# Designing a minibinder for a CopC domain-containing protein

The target was a CopC domain-containing protein from an Actinomycetes bacterium.

Target sequence: MVNKKVLTAALVVLLSLGGLPAQSHSQLVDASPRPNTTLTTSPRQVLLTFNEELIDLGGKSNVITVTNARNQRVAVGQTVVASNQLSASFSRNLAVGRYTVWWRAVSADGHPISGKYRFSITKRR

Starting binder: QPILPPPTESQIRDARMVIRAYARRKARGEPRLTEEERRFLVDMAVRFRQHREQLSPEVRQLLAAIEAALAAQ

Modelled complex:
Amino acid sequence: MVNKKVLTAALVVLLSLGGLPAQSHSQLVDASPRPNTTLTTSPRQVLLTFNEELIDLGGKSNVITVTNARNQRVAVGQTVVASNQLSASFSRNLAVGRYTVWWRAVSADGHPISGKYRFSITKRR
Amino acid sequence: QPILPPPTESQIRDARMVIRAYARRKARGEPRLTEEERRFLVDMAVRFRQHREQLSPEVRQLLAAIEAALAAQ
């Protein structure tokens, strides 16, 4: 399982922060592509890992969207919820440039959270 | 209302999780479903009722809990 090491590392990071008694919210604990990274190859998907289980309420309750530097939507497949992860596949290779990942997730306690981050793709030498 | 596909195992699990989360919130004095939860449970109630004869006893109990949660809103 390719993601087992990512989940373990995420759990350790959460515990090392001295977790608060009132942590009732889902938190993003890992992302691929990683925030603020620069890649030389086109990623196949966005994969987001959370610290707890997600609920699939249908519709756009859990969603990943991606925009390019011109705020134009990049084609991604249906957002998939599996356990504590969201994913969406890119239907085509991405061009060189900057990208913003926008996401929304609904945790097992029913509360939505959302966020965004950026990554970049640069040409291979 | 058109006949919807039978509920999947995933949908049953998610409905159970929504009802558990609702019960925990209700126990804390917060007995509301979110709008997304309500819409999901309405859809699940329709699906479960349309396929009632194929539901296990445990899923029939879940349907009753869904109906009670919706009625309490």

Every structure here was computed, and every verdict on binding was drawn from those models rather than measured.

## Helix 2 and the binder's periphery

We began with T34D, which was predicted to destabilize the complex. The binder's Thr34 sat in a loop, with no lasting hold on the target. With aspartate there, the model could not place the binder reliably. The contacts didn't tell us why, and we kept threonine.

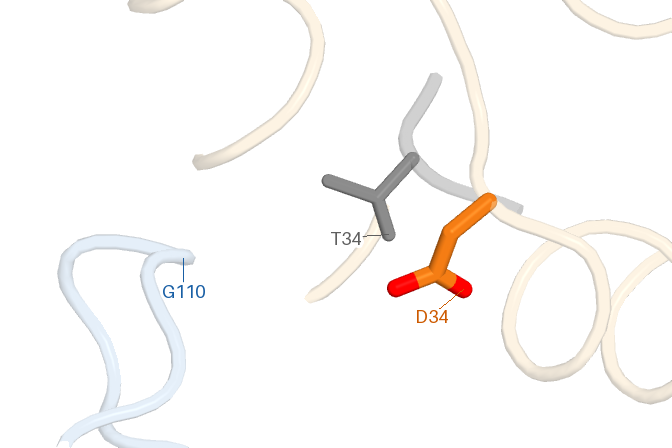
T34D near target Gly110, with the old side chain in gray, the new one in orange and target residues in blue. Throughout, dashed lines are the polar contacts of just the one model drawn; a bond that most other predictions lack is treated as absent in the text.

Next came E36N, on helix 2, and the prediction was again a less stable complex. Glu36 had rested against the target's Ser61 and formed a salt bridge with its Arg104. Asparagine is shorter and neutral, so it probably could not stand in for that pairing, and the binding pose became uncertain.

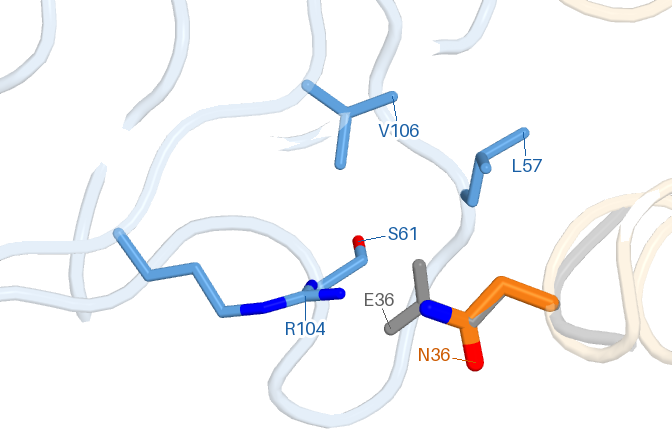
E36N laid onto the earlier design's pose, with target Leu57, Ser61, Arg104 and Val106.

A65F, on helix 3, was also predicted to destabilize the complex. Ala65 had made no regular contact with the target, yet the phenylalanine variant had no dependable pose. The bulky ring may have disturbed the binder itself, but that is a guess.

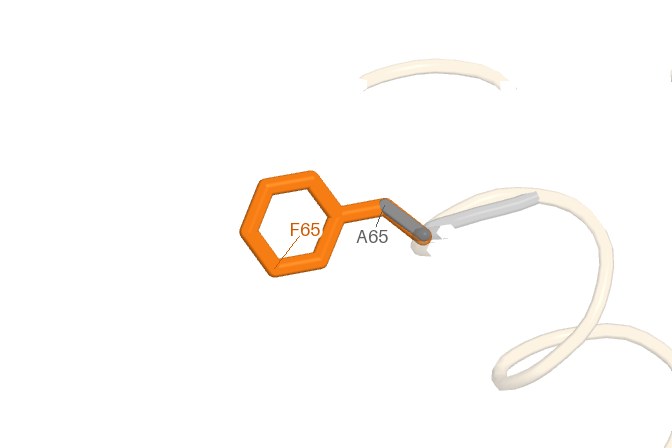
A65F laid onto the earlier design's pose, with no target residue close enough to draw.

Back on helix 2, F40M lowered the predicted stability. Phe40 had lain against the target's Leu57, and with methionine the binder's placement was unclear. A flexible chain may make a poorer partner for that leucine than a broad, rigid ring.

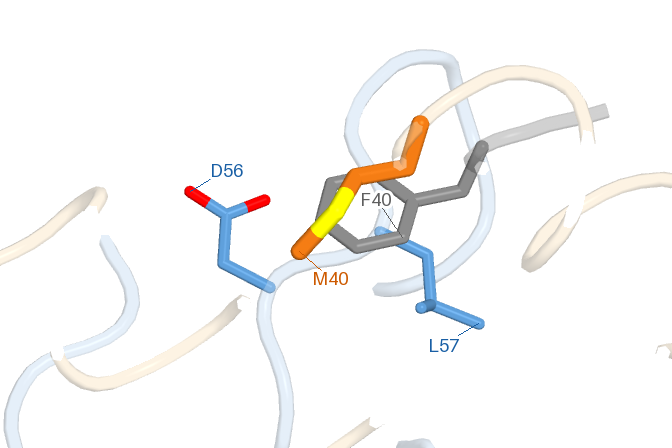
F40M beside target Asp56 and Leu57.

In step five, Y22L was predicted to stabilize the complex. Neither tyrosine nor leucine at this helix 1 position touched the target consistently, so the contacts offered no explanation. Leucine favors helices, and the benefit may have come from within the binder. This became our working design.

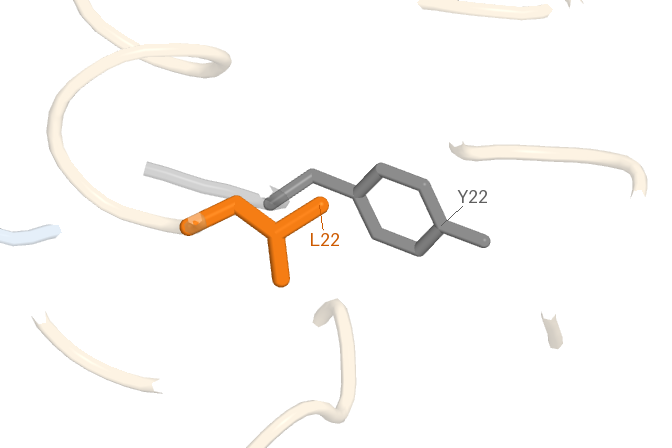
Y22L, with no target residue close enough to draw.

I3P then left the predicted stability essentially unchanged. The position lay in a loop near the binder's N-terminus, where neither residue engaged the target. We stayed with isoleucine.

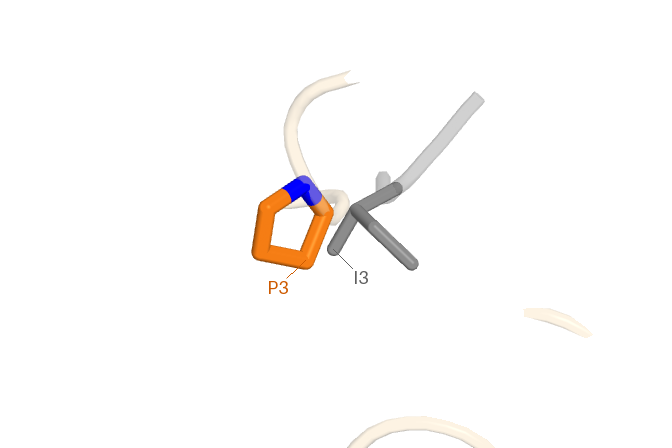
I3P, with no target residue near enough to appear.

## Helix 1 and the target's acidic loops

Step seven was S10K, and it was predicted to stabilize the complex greatly. Ser10, on helix 1, had had no steady partner, whereas lysine formed a salt bridge with the target's Asp56. Its length and positive charge seemed well suited to this acidic loop. Over on helix 2, the binder's Glu37 also came to rest on the target's Leu57. Lys10 joined Leu22 in the working design.

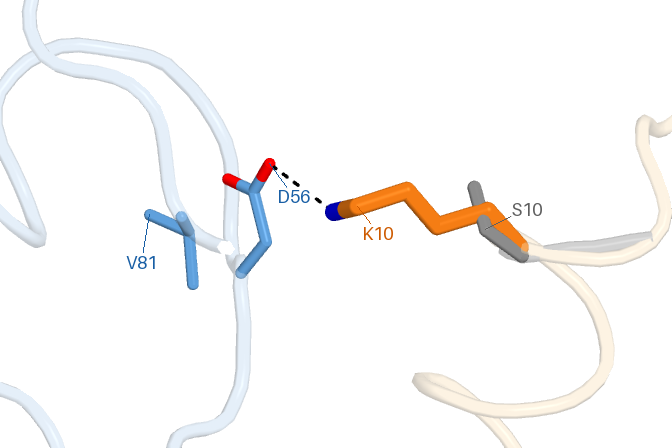
S10K with target Asp56 and Val81.

Further along the helix, M17W brought a large predicted loss of stability. Met17 had nestled against the target's Glu53, Ile55 and Ala108. Tryptophan kept Ile55 and Ala108 but gave up Glu53. Notice what happened nearby: the binder's Lys10 lost its salt bridge to the target's Asp56, and the binder's Asp14 lost touch with that residue too. The large ring probably shifted the helix away from the loop, so methionine stayed.

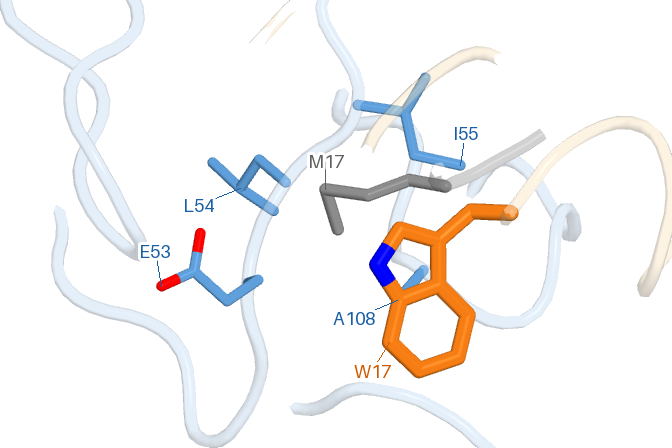
M17W among target Glu53, Leu54, Ile55 and Ala108.

We then briefly returned to helix 2, where F40M, now made in the working design, was once more predicted to destabilize the complex. This time we could see methionine lying against the target's Leu57, as phenylalanine had. Merely reaching the leucine was apparently not enough, and the ring likely fitted it better.

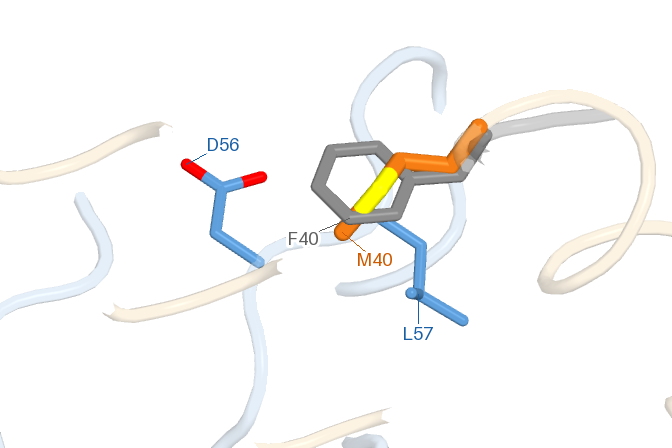
F40M in the Lys10 design, beside target Asp56 and Leu57.

With K10L, the predicted stability fell sharply. Leucine has no charge to offer the target's Asp56, so it could not reproduce the lysine's salt bridge, and the model no longer found a convincing pose.

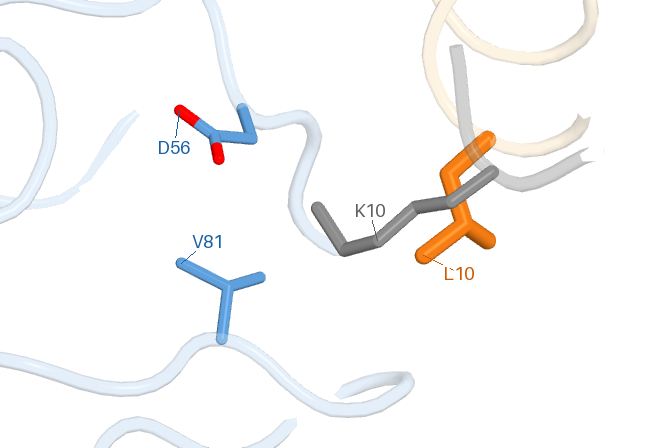
K10L with target Asp56 and Val81.

R25S, later in helix 1, was likewise predicted to destabilize the complex severely. In the working design, Arg25 hydrogen-bonded to the backbone of the target's Asp109 and leaned on its His111. Serine is neutral and was presumably too short to reach either, and the binder's position became uncertain. We kept arginine.

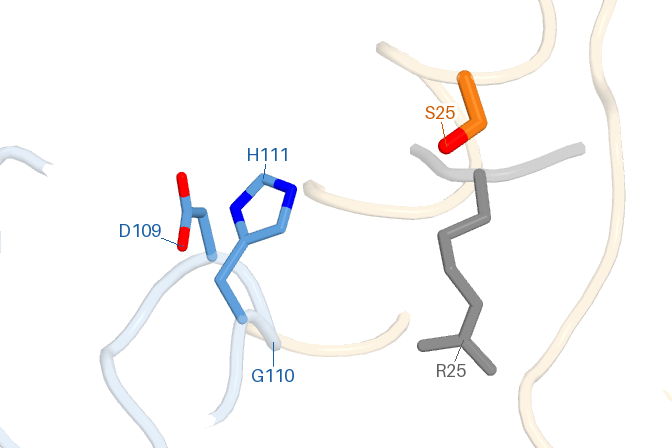
R25S facing target Asp109, Gly110 and His111.

For R13Y, the model predicted a less stable complex. The binder's Arg13 only grazed the target's Glu53 at this stage, and tyrosine did the same. The visible changes were elsewhere. Lys10 traded its salt bridge with the target's Asp56 for a hydrogen bond to the backbone of Leu54, while the binder's Asp14 drew away from Asp56. As with tryptophan at position 17, an aromatic replacement seemed to unsettle its neighbors' hold on the loop. Removing a positive charge near Glu53 may have hurt as well.

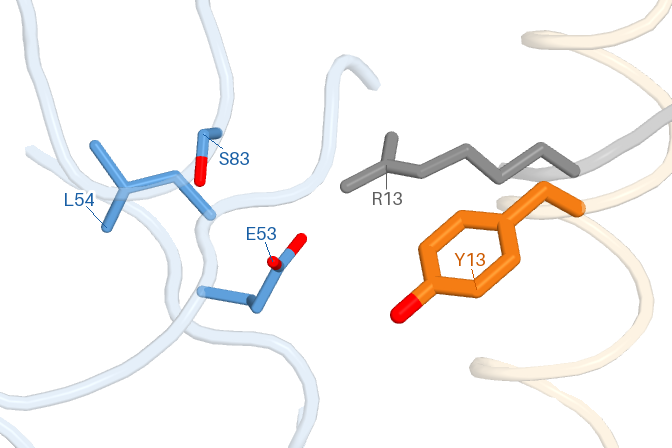
R13Y with target Glu53, Leu54 and Ser83.

K10I was predicted to destabilize the complex heavily. Like leucine, isoleucine put a hydrocarbon where lysine had paired with the target's Asp56, and no reliable pose emerged. That both isomers fared so poorly suggested a problem of charge more than of branching.

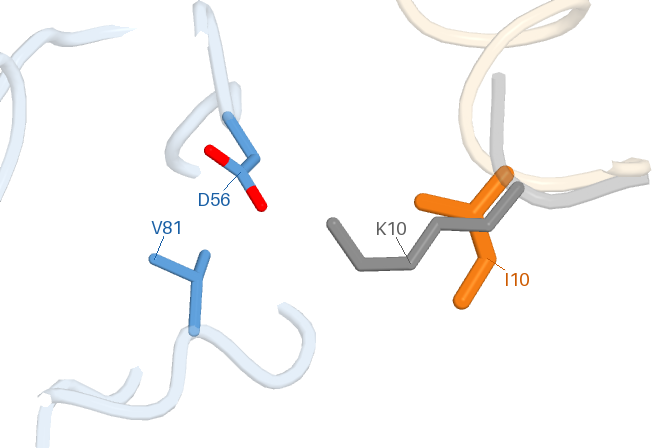
K10I with target Asp56 and Val81.

K10Y, too, produced a steep drop in predicted stability. Tyrosine has both length and a polar tip, but it cannot supply the positive charge that had met the target's Asp56. Again the binder could not be placed with any certainty, and lysine remained.

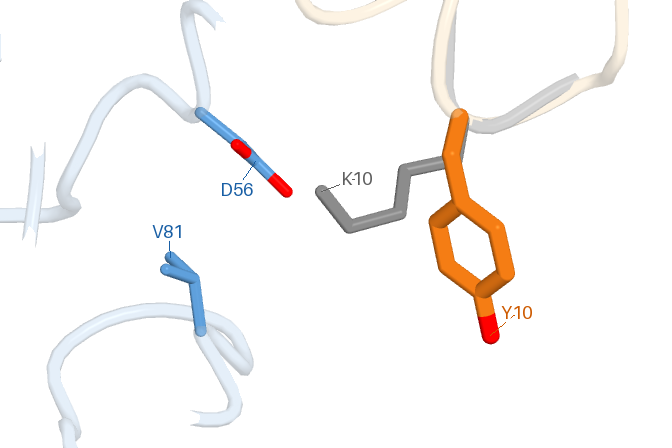
K10Y laid onto the earlier design's pose, with target Asp56 and Val81.

One helical turn away, D14S was predicted to stabilize the complex. The binder's Asp14 had hydrogen-bonded to the backbone of the target's Asp56, but it also pressed against that residue, bringing like charges together. Serine kept the hydrogen bond and shed the charge, which probably relieved the repulsion. Lys10 also gained a hydrogen bond to the backbone of the target's Val81, on a nearby strand.

There was a price: the binder's Met17 let go of the target's Ala108, and its Glu37 left Leu57. The balance was still favorable, and Ser14 entered the working design.

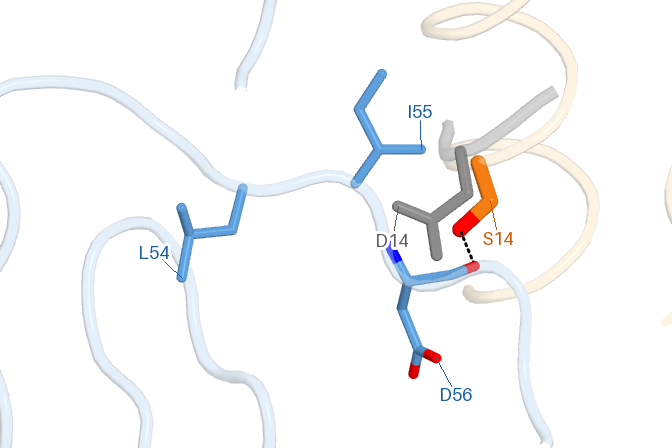
D14S beside target Leu54, Ile55 and Asp56.

In that design, R25Q was predicted to destabilize the complex by a wide margin. Here is the instructive part: glutamine preserved the arginine's hydrogen bond to the backbone of the target's Asp109, so the contacts alone did not explain the loss. Glutamine and serine both lack arginine's charge and reach. We could therefore infer that a long, positive side chain mattered beside this aspartate.

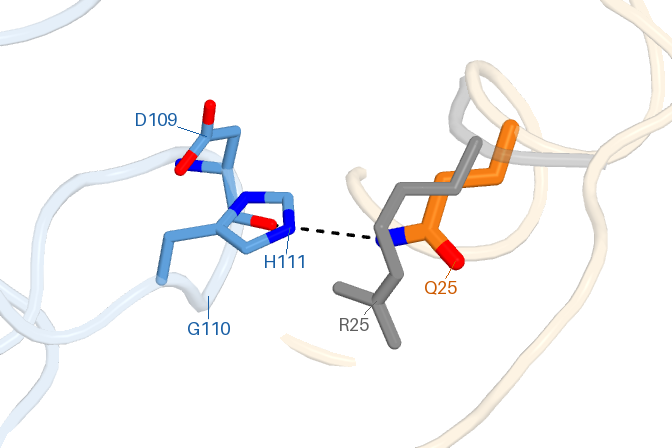
R25Q facing target Asp109, Gly110 and His111.

Repeating K10Y with Ser14 in place again reduced the predicted stability, though less drastically than before. Tyrosine now lay against the target's Asp56 and hydrogen-bonded to it. Gone, however, were the lysine's salt bridge and its bond to the Val81 backbone. A neutral hydrogen bond seemed only a partial substitute, in keeping with the other replacements here, and we retained lysine.

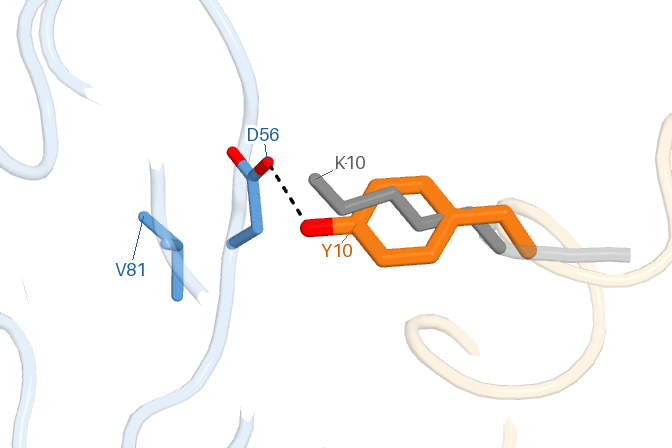
K10Y in the Ser14 design, with target Asp56 and Val81.

## Helix 3

L63E made no appreciable difference to the predicted stability of the complex. Neither leucine nor glutamate had a persistent contact with the target, which may be why so different a side chain was tolerated. The replacement was not carried forward.

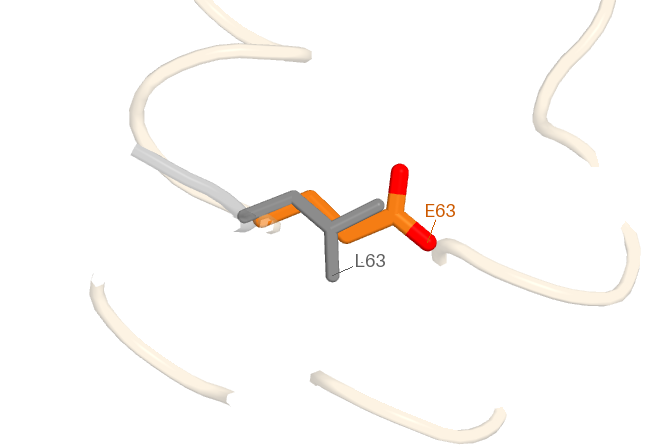
L63E, with no target residue close enough to draw.

## The interface as a whole

The best design combined Y22L, S10K and D14S, all on helix 1. It was predicted to form a far more stable complex than the starting binder, and its interface was modelled with confidence.

Final binder: QPILPPPTEKQIRSARMVIRALARRKARGEPRLTEEERRFLVDMAVRFRQHREQLSPEVRQLLAAIEAALAAQ

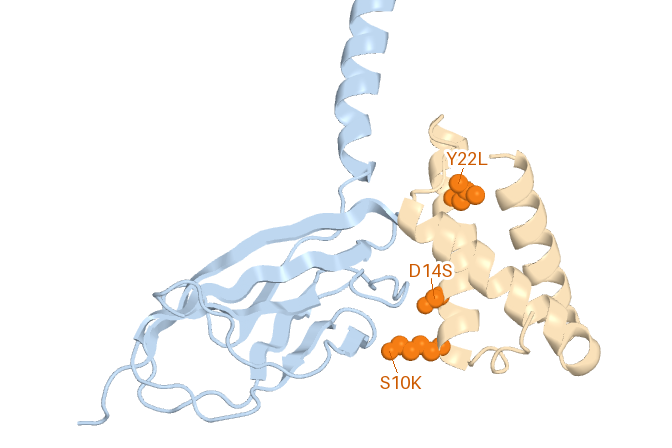
The final complex, with the target in pale blue, the binder in pale orange and the side chains that differ from the start as orange spheres.

So what did this target want? Above all, the predictions favored long, positive side chains on helix 1, facing its acidic loops. The binder's Lys10 paired with the target's Asp56 and reached the Val81 backbone, Arg13 paired with Glu53, and Arg25 bonded to the Asp109 backbone. The binder's Arg28 also formed a salt bridge with Asp109, although that position was never varied.

Between those charges, the predictions favored a small, neutral hydrogen-bonding residue at binder position 14 and a slender methionine at 17, against the target's Glu53 and Ile55. The binder's Ala21, also untested, sat against Asp109, and leucine was preferred to tyrosine at 22 without any steady contact. On helix 2, the models favored an acidic Glu36 for the target's Arg104 and an aromatic Phe40 for its Leu57.

The predictions argued against neutral residues at binder positions 10, 25 and 36, bulky rings at 13 and 17, and a negative charge at 14, next to the target's Asp56. They also disfavored methionine at 40 and, for less clear reasons, aspartate at 34 and phenylalanine at 65. Where a side chain faced a charged target residue, the models generally preferred the opposite charge, even when a neutral substitute could still make a hydrogen bond.